# Side-chain substitutions in a nanobody directed at a DUF493 domain

The site examined on this DUF493 domain-containing protein from Gammaproteobacteria poses a problem of mixed chemistry. Its strands and adjoining loops place lysine, arginine and aspartate beside nonpolar side chains, so a binder must cover hydrophobic surface without leaving buried charges unpaired. All structures and binding effects here are model predictions, and experiments might show otherwise.

Target sequence: MCAQEKPIIKFPCDYPIKVIGDATPEFSEHVESVMNRQVGVRKYRKLSEKLSKNNTWVASTFIIKATSEEQVMTLSNCLKDDKCVKMVI

Starting nanobody: QVQLQESGGGLVQAGGSLRLSCAVSGSTSGIAATGWYRQAPGKQREFVASILSNGLTTYRDSVKGRFTISRDNAKNTVYLQMNSLKPEDTAVYYCNALAPAPDNPLEYDDYWGQGTQVTVSS

Computed backbone of the complex, before any changes:
Amino acid sequence: MCAQEKPIIKFPCDYPIKVIGDATPEFSEHVESVMNRQVGVRKYRKLSEKLSKNNTWVASTFIIKATSEEQVMTLSNCLKDDKCVKMVI
Amino acid sequence: QVQLQESGGGLVQAGGSLRLSCAVSGSTSGIAATGWYRQAPGKQREFVASILSNGLTTYRDSVKGRFTISRDNAKNTVYLQMNSLKPEDTAVYYCNALAPAPDNPLEYDDYWGQGTQVTVSS
């Protein structure tokens, strides 16, 4: 069985990121604020949004111009700073 | 600059199928995502499907399982295969490309096609 190699990411790149949390205005405001601050208003786009069956959770898919692994990790941590965000993938 | 030309729209009976094509030309290197949006009369333009440069696809929930987005890199063409069509799918379908901005490649610009009409009769 071959050992599984970890992916090599060359920066800068178009990096997809999914943010999952409460389907509330507070979630949208928090996520937008973090994206604007950590990435920049012209350096990301929200591509899609999916609500759970009961409209209690939302999953928002973004693409960002990522410049380093540190930026992506910092972004993920900043997104998770509010309890309204449950997961960042 | 990026230019987009849609084709493949038309009139189809409910339950039928159509395949939309989006020919992408111009400065195509660096395109981050290509996708489809639609707009019915009196409604806002809404996301349908997208395929990212790494091959990841995303879909609007109401079309998932019925529509498939795909890309032919040799032809610089993105396709939307639409199966099990419903009258609610009637709209003008627009191709969109997300590409580097001309004056800053670390920023995004959107490019849009002219649209192709899809009409699903019951």
């Amino acid at each position: 069985m071959c050992a599984q190699e970890k992916p090599i990411i060359k920066f800068p790149c178009d990096y997809p990121i999914k943010v999952i949390g409460d389907a509330t205005p507070e979630f949208s405001e928090h996520v937008e604020s973090v994206m604007n601050r950590q990435v920049g208003v012209r350096k990301y786009r929200k591509l899609s949004e999916k609500l759970s069956k009961n409209n209690t959770w939302v999953a928002s898919t973004f693409i960002i111009k990522a410049t380093s692994e540190e930026q992506v990790m910092t972004l993920s941590n900043c997104l998770k700073d509010d309890k309204c965000v449950k997961m960042v993938i | 600059q990026v230019q987009l030309q849609e084709s493949g729209g038309g009139l189809v009976q409910a339950g039928g199928s159509l395949r939309l094509s989006c020919a992408v030309s111009g400065s195509t290197s660096g395109i981050a995502a290509t996708g489809w949006y639609r707009q019915a009369p009196g409604k806002q333009r809404e996301f349908v499907a997208s395929i990212l440069s790494n091959g990841l696809t995303t879909y609007r929930d109401s079309v998932k399982g019925r529509f498939t987005i795909s890309r032919d890199n040799a032809k610089n063409t993105v396709y939307l295969q639409m199966n099990s069509l419903k009258p609610e799918d009637t709209a003008v379908y627009y191709c969109n490309a997300l590409a580097p901005a001309p004056d800053n490649p670390l920023e995004y610009d959107d490019y849009w096609g002219q649209g192709t009409q899809v009409t699903v009769s019951s």

Numbering is sequential along each chain rather than by an antibody scheme. Each mutant was made from, and compared with, the best design up to that point, termed the parent sequence.

## 1. A32R/L98D

The nanobody was modified through A32R/L98D, and its predicted affinity fell sharply. In the parent sequence, Ala32 of CDR1 lay against target Asp14, and Leu98 of CDR3 against target Arg45. Although each new charge was opposite to that of its target neighbour, no reliable complex was obtained, and the loss could not be apportioned between them.

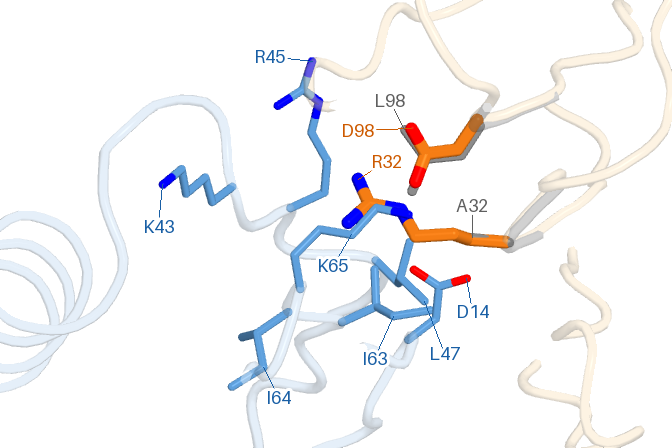
A32R/L98D laid onto the earlier pose near target Asp14 and Arg45, with old side chains gray, new ones orange and target residues blue. Throughout, dashed lines are the polar contacts of just the one model drawn; the text goes by what most predictions agree on, which may be fewer bonds.

## 2. Y108Q/D109Y

When Y108Q/D109Y was introduced, the computed verdict was severe impairment. Tyr108 of CDR3 had nestled among target Asp14, Lys43 to Arg45 and Ile63 to Lys65, hydrogen-bonding to Asp14 and the Ile64 backbone, while its main chain bonded to target Arg42 and Arg45. Neighbouring Asp109 had only grazed Arg45. The mutant could not be placed with confidence, and loss of the aromatic ring seemed the likelier cause.

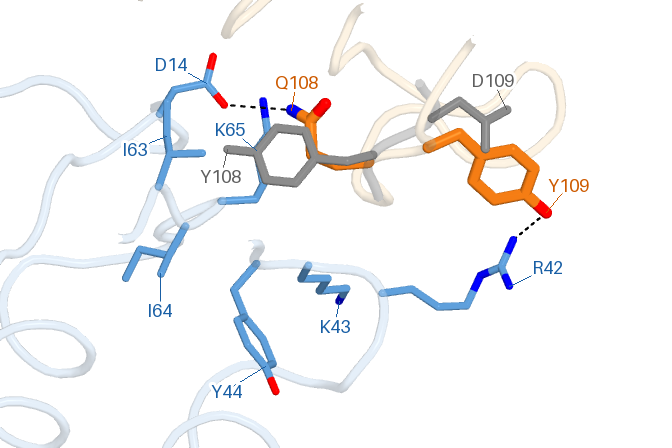
Y108Q/D109Y near target Asp14, Arg42, Tyr44 and Ile64.

## 3. L98D

The binding prediction for L98D alone was a large loss, with no dependable pose. This CDR3 mutation was thus sufficient for a failure like that of mutant 1. Leucine probably shielded the hydrocarbon stem of target Arg45, whose charge was already paired with binder Asp110, whereas aspartate would be costly to desolvate there.

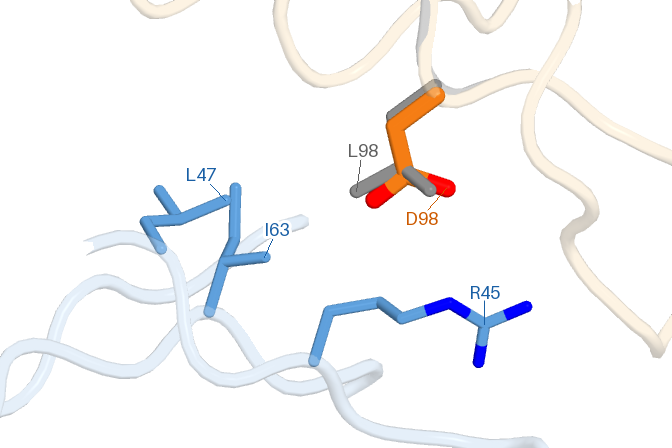
L98D laid onto the earlier pose beside target Arg45, Leu47 and Ile63.

## 4. P105S

With P105S, modelled affinity held steady, and the parent sequence was kept. Serine preserved the hydrogen bond from the CDR3 backbone to target Lys65, suggesting that this contact did not need the proline ring.

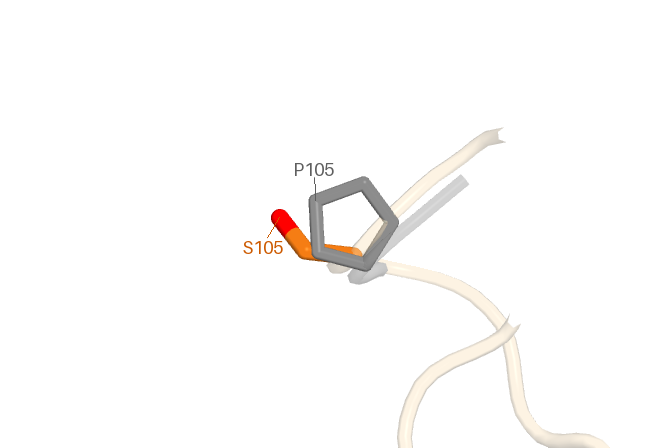
P105S, with no target residue close enough to be drawn.

## 5. L52F

Introducing L52F impaired predicted binding. Leu52 of CDR2 had covered target Pro16, Leu47 and Ile63, and phenylalanine kept these contacts while also reaching Thr61. The wider contact did not explain the decline, although a rigid, flat ring may have fitted this patch less well than a branched chain.

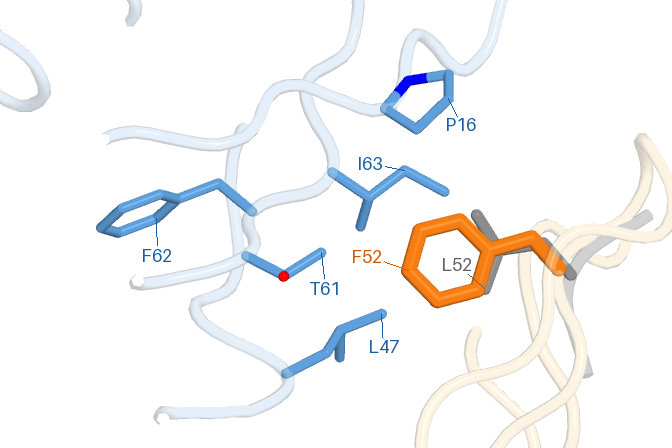
L52F among target Pro16, Leu47, Thr61 and Ile63.

## 6. A32F

The computed result for A32F was a large loss. Where the CDR1 alanine had fitted against target Asp14, phenylalanine left the complex without a credible pose, probably because there was little room beside the carboxylate.

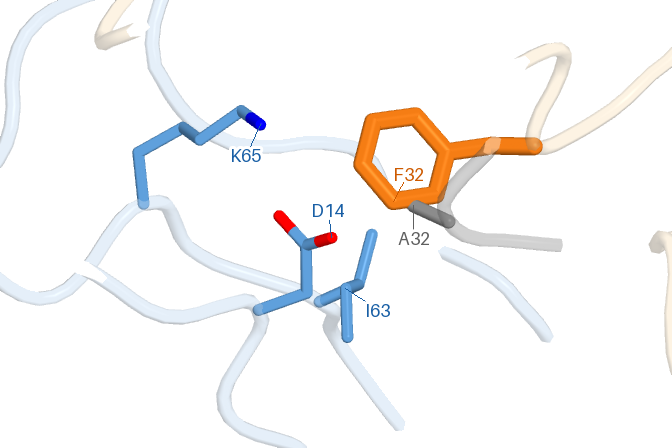
A32F near target Asp14, Ile63 and Lys65.

## 7. T58Y/P105Y

The nanobody was altered by T58Y/P105Y, and its predicted affinity rose. Thr58, in the CDR2 region, had scarcely reached target Ser48 and Thr61, whereas tyrosine settled against Leu47 and Thr61. In CDR3, Tyr105 only brushed target Pro12 and Lys65, and the backbone hydrogen bond was absent from this model. The added packing at position 58 offered a plausible explanation, but neither mutation was isolated. Both entered the parent sequence.

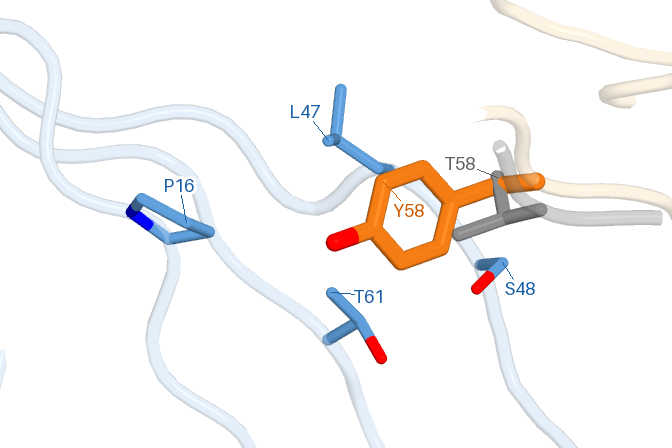
T58Y beside target Pro16, Leu47, Ser48 and Thr61.

## 8. D109E

When D109E was introduced, the modelled verdict was improvement, and the mutation was carried forward. Asp109 of CDR3 had no persistent target contact in this parent sequence, and glutamate made only a marginal one with target Arg45. The longer chain may have brought its charge nearer this basic region, but the contacts alone did not account for the gain.

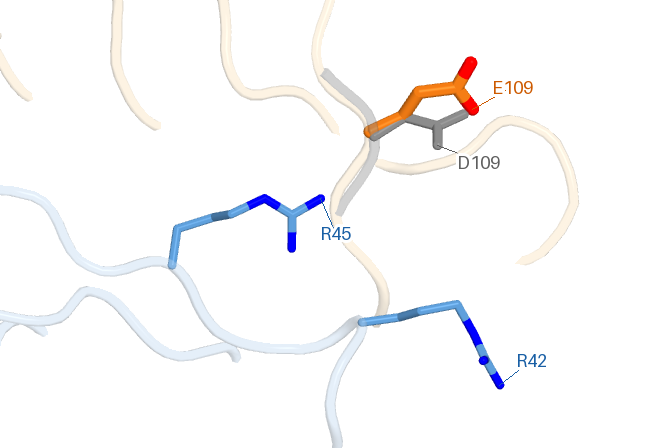
D109E near target Arg42 and Arg45.

## 9. L56N/Y108W

The prediction for L56N/Y108W was a steep drop in binding, and no trustworthy complex emerged. Leu56 of CDR2 was by now only skimming target Pro16, while binder Tyr108 retained its full network. Tryptophan is bulkier and lacks the phenolic hydroxyl, so it may have been unable to reproduce the bonds to target Asp14 and Ile64.

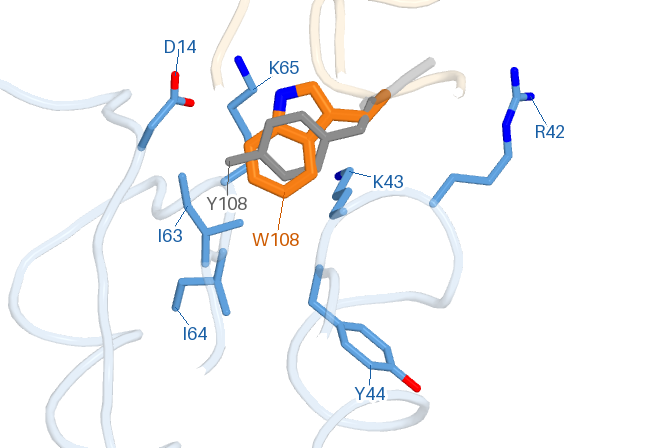
Y108W near target Asp14, Tyr44, Ile64 and Lys65.

## 10. L56A/Y108D

With L56A/Y108D, computed affinity fell steeply, and the pose was again uncertain. Alanine shortened a peripheral side chain near target Pro16. Aspartate removed the CDR3 ring and would have brought a negative charge toward target Asp14, which appeared the more damaging change.

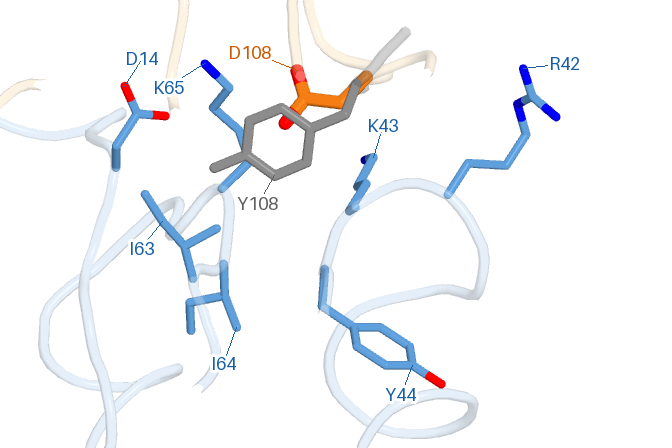
Y108D near target Asp14, Lys43, Tyr44 and Ile64.

## 11. S50T/P100S

Introducing S50T/P100S improved predicted binding, and both mutations were retained. In CDR3, Pro100 had made glancing contact with target Lys65, whereas serine hydrogen-bonded to it. Binder Leu106 also gained contact with target Thr67. In CDR2, threonine lost the faint contact of Ser50 with target Leu47. The new hydrogen bond and a small loop adjustment may have been responsible, although the mutations were not separated.

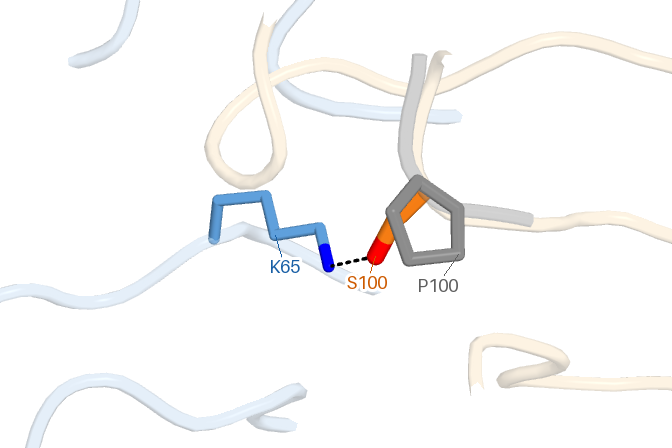
P100S beside target Lys65.

## 12. A32N/S100D

The modelled outcome for A32N/S100D was a large loss. Asn32 only grazed target Asp14 and Lys65, giving up the close fit of alanine. Asp100 replaced the serine hydrogen bond with a salt bridge to Lys65 but also lay near the like charge of Asp14, and binder Leu106 lost target Thr67. Repulsion, crowding or both may have outweighed the ion pair.

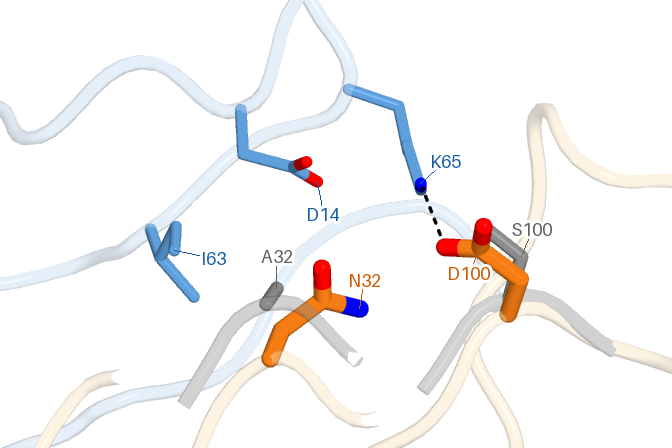
A32N/S100D near target Asp14, Ile63 and Lys65.

## 13. L52I/Y105H

The nanobody was modified through L52I/Y105H, and its expected affinity held steady, so neither mutation was adopted. Isoleucine covered target Pro16 and Ile63 as leucine had. His105 kept the backbone hydrogen bond to target Lys65, which had reappeared in the parent sequence, again suggesting a tolerant position.

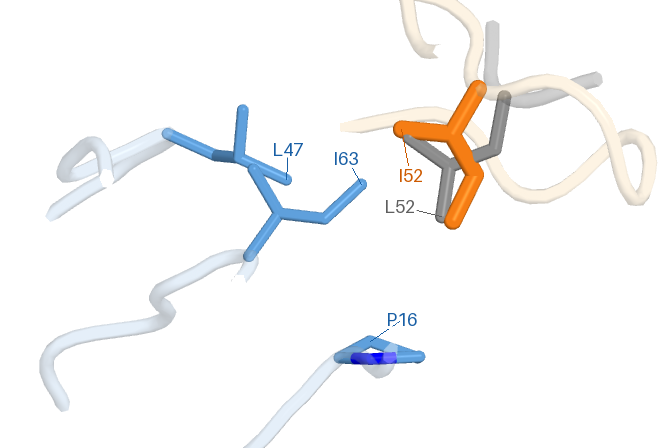
L52I beside target Pro16, Leu47 and Ile63.

## 14. Y58I

When Y58I was introduced, predicted binding was essentially unchanged, and tyrosine was kept. Isoleucine met target Leu47, Ser48 and Thr61 only lightly, but binder Leu56 closed onto target Pro16, perhaps in compensation. An aromatic ring therefore appeared dispensable at this CDR2 position.

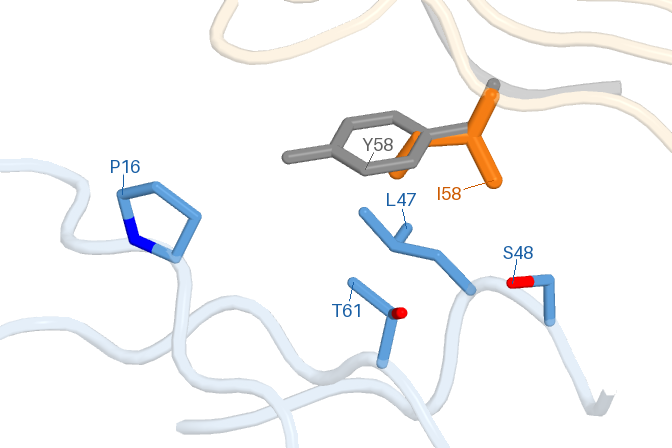
Y58I near target Pro16, Leu47, Ser48 and Thr61.

## 15. L52G

The binding prediction for L52G was a loss. Glycine gave up the CDR2 contacts with target Pro16 and Ile63 and formed no lasting replacement. Together with the phenylalanine and isoleucine mutants, this suggested that the patch suited a medium-sized aliphatic side chain.

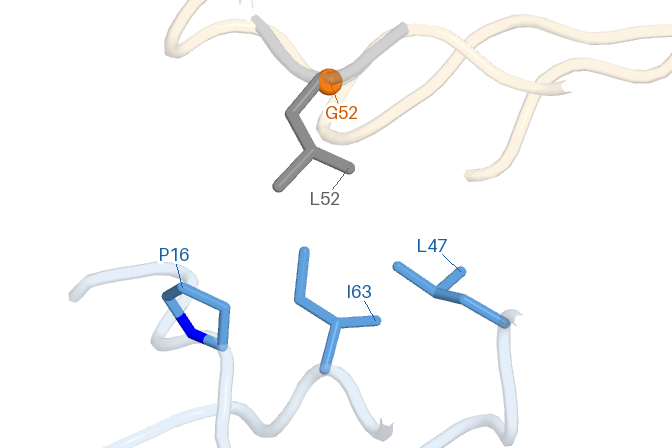
L52G near target Pro16, Leu47 and Ile63.

## 16. L52Y/Y108F

With L52Y/Y108F, modelled affinity dropped sharply, and no convincing pose remained. Phe108 lacked the hydroxyl that presumably bonded to target Asp14 and the Ile64 backbone. Tyr52 put a ring over target Pro16 and Ile63, where phenylalanine had already been unfavorable. Either mutation could have contributed.

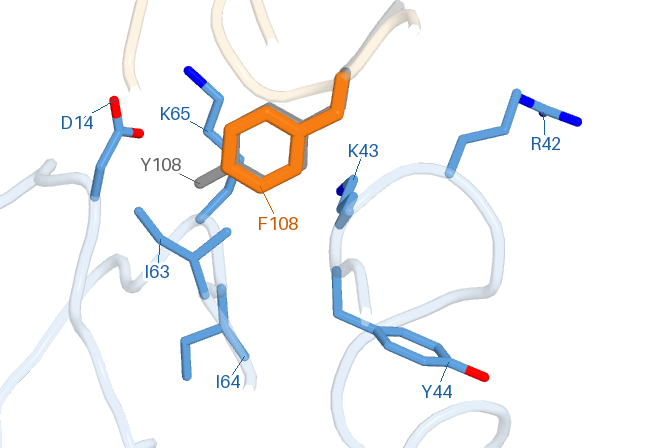
Y108F near target Asp14, Tyr44, Ile63 and Ile64.

## 17. L56V

Introducing L56V brought no appreciable change in computed binding, and the parent sequence stood. Valine lost the slight contact of Leu56 with target Pro16 at no evident cost. This supported, without proving, the inference that position 108 drove the losses in mutants 9 and 10.

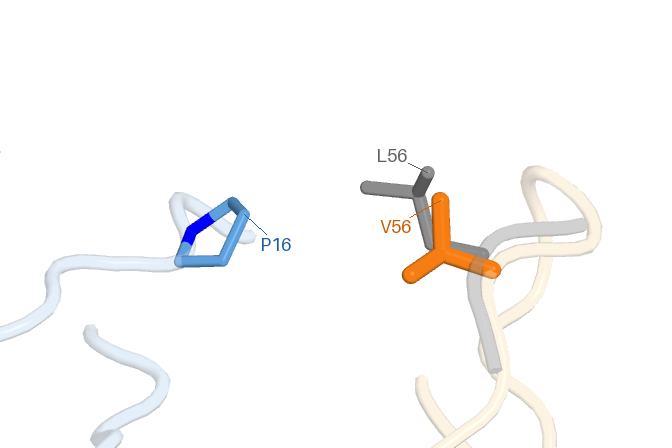
L56V near target Pro16.

## Final design and preferences of the site

The best design was mutant 11, which carried S50T/T58Y/P100S/P105Y/D109E. Its interface was modelled with confidence, and it was predicted to bind far better than the starting nanobody.

Final sequence: QVQLQESGGGLVQAGGSLRLSCAVSGSTSGIAATGWYRQAPGKQREFVATILSNGLTYYRDSVKGRFTISRDNAKNTVYLQMNSLKPEDTAVYYCNALASAPDNYLEYEDYWGQGTQVTVSS

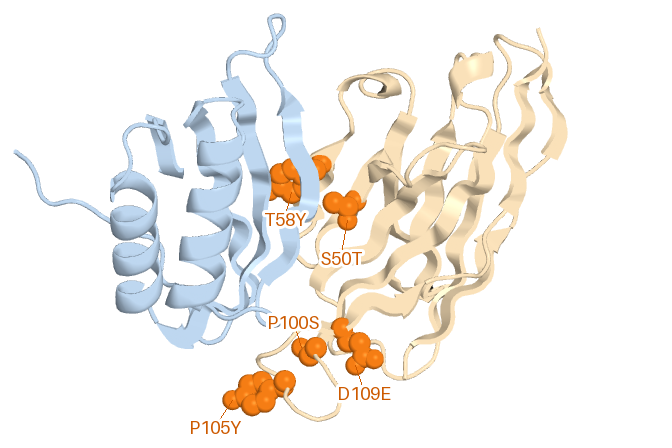
The final complex, with the target pale blue, the binder pale orange and side chains that differ from the start shown as orange spheres.

The predictions favored an interface centred on binder Tyr108, with its ring and hydrogen bonds engaging the target around Asp14 and Ile64. Every replacement there accompanied a large loss, although none was tested alone. Around it, they favored a small Ala32 against target Asp14, a nonpolar Leu98 against Arg45, and leucine or isoleucine at position 52 over Pro16 and Ile63. Tyrosine or isoleucine served at position 58 near target Leu47 and Thr61, and the best design offered a neutral Ser100 to target Lys65.

Binder Glu107 and Asp110 formed salt bridges with target Arg42 and Arg45 but were never varied, and glutamate was preferred to aspartate at adjacent position 109. Binder positions 56 and 105 tolerated some variation. The predictions argued against bulk at position 32, an aromatic ring or glycine at 52, and aspartate at 98 or, less certainly, at 100. An opposite charge on the target was not in itself sufficient reason to add one to the binder.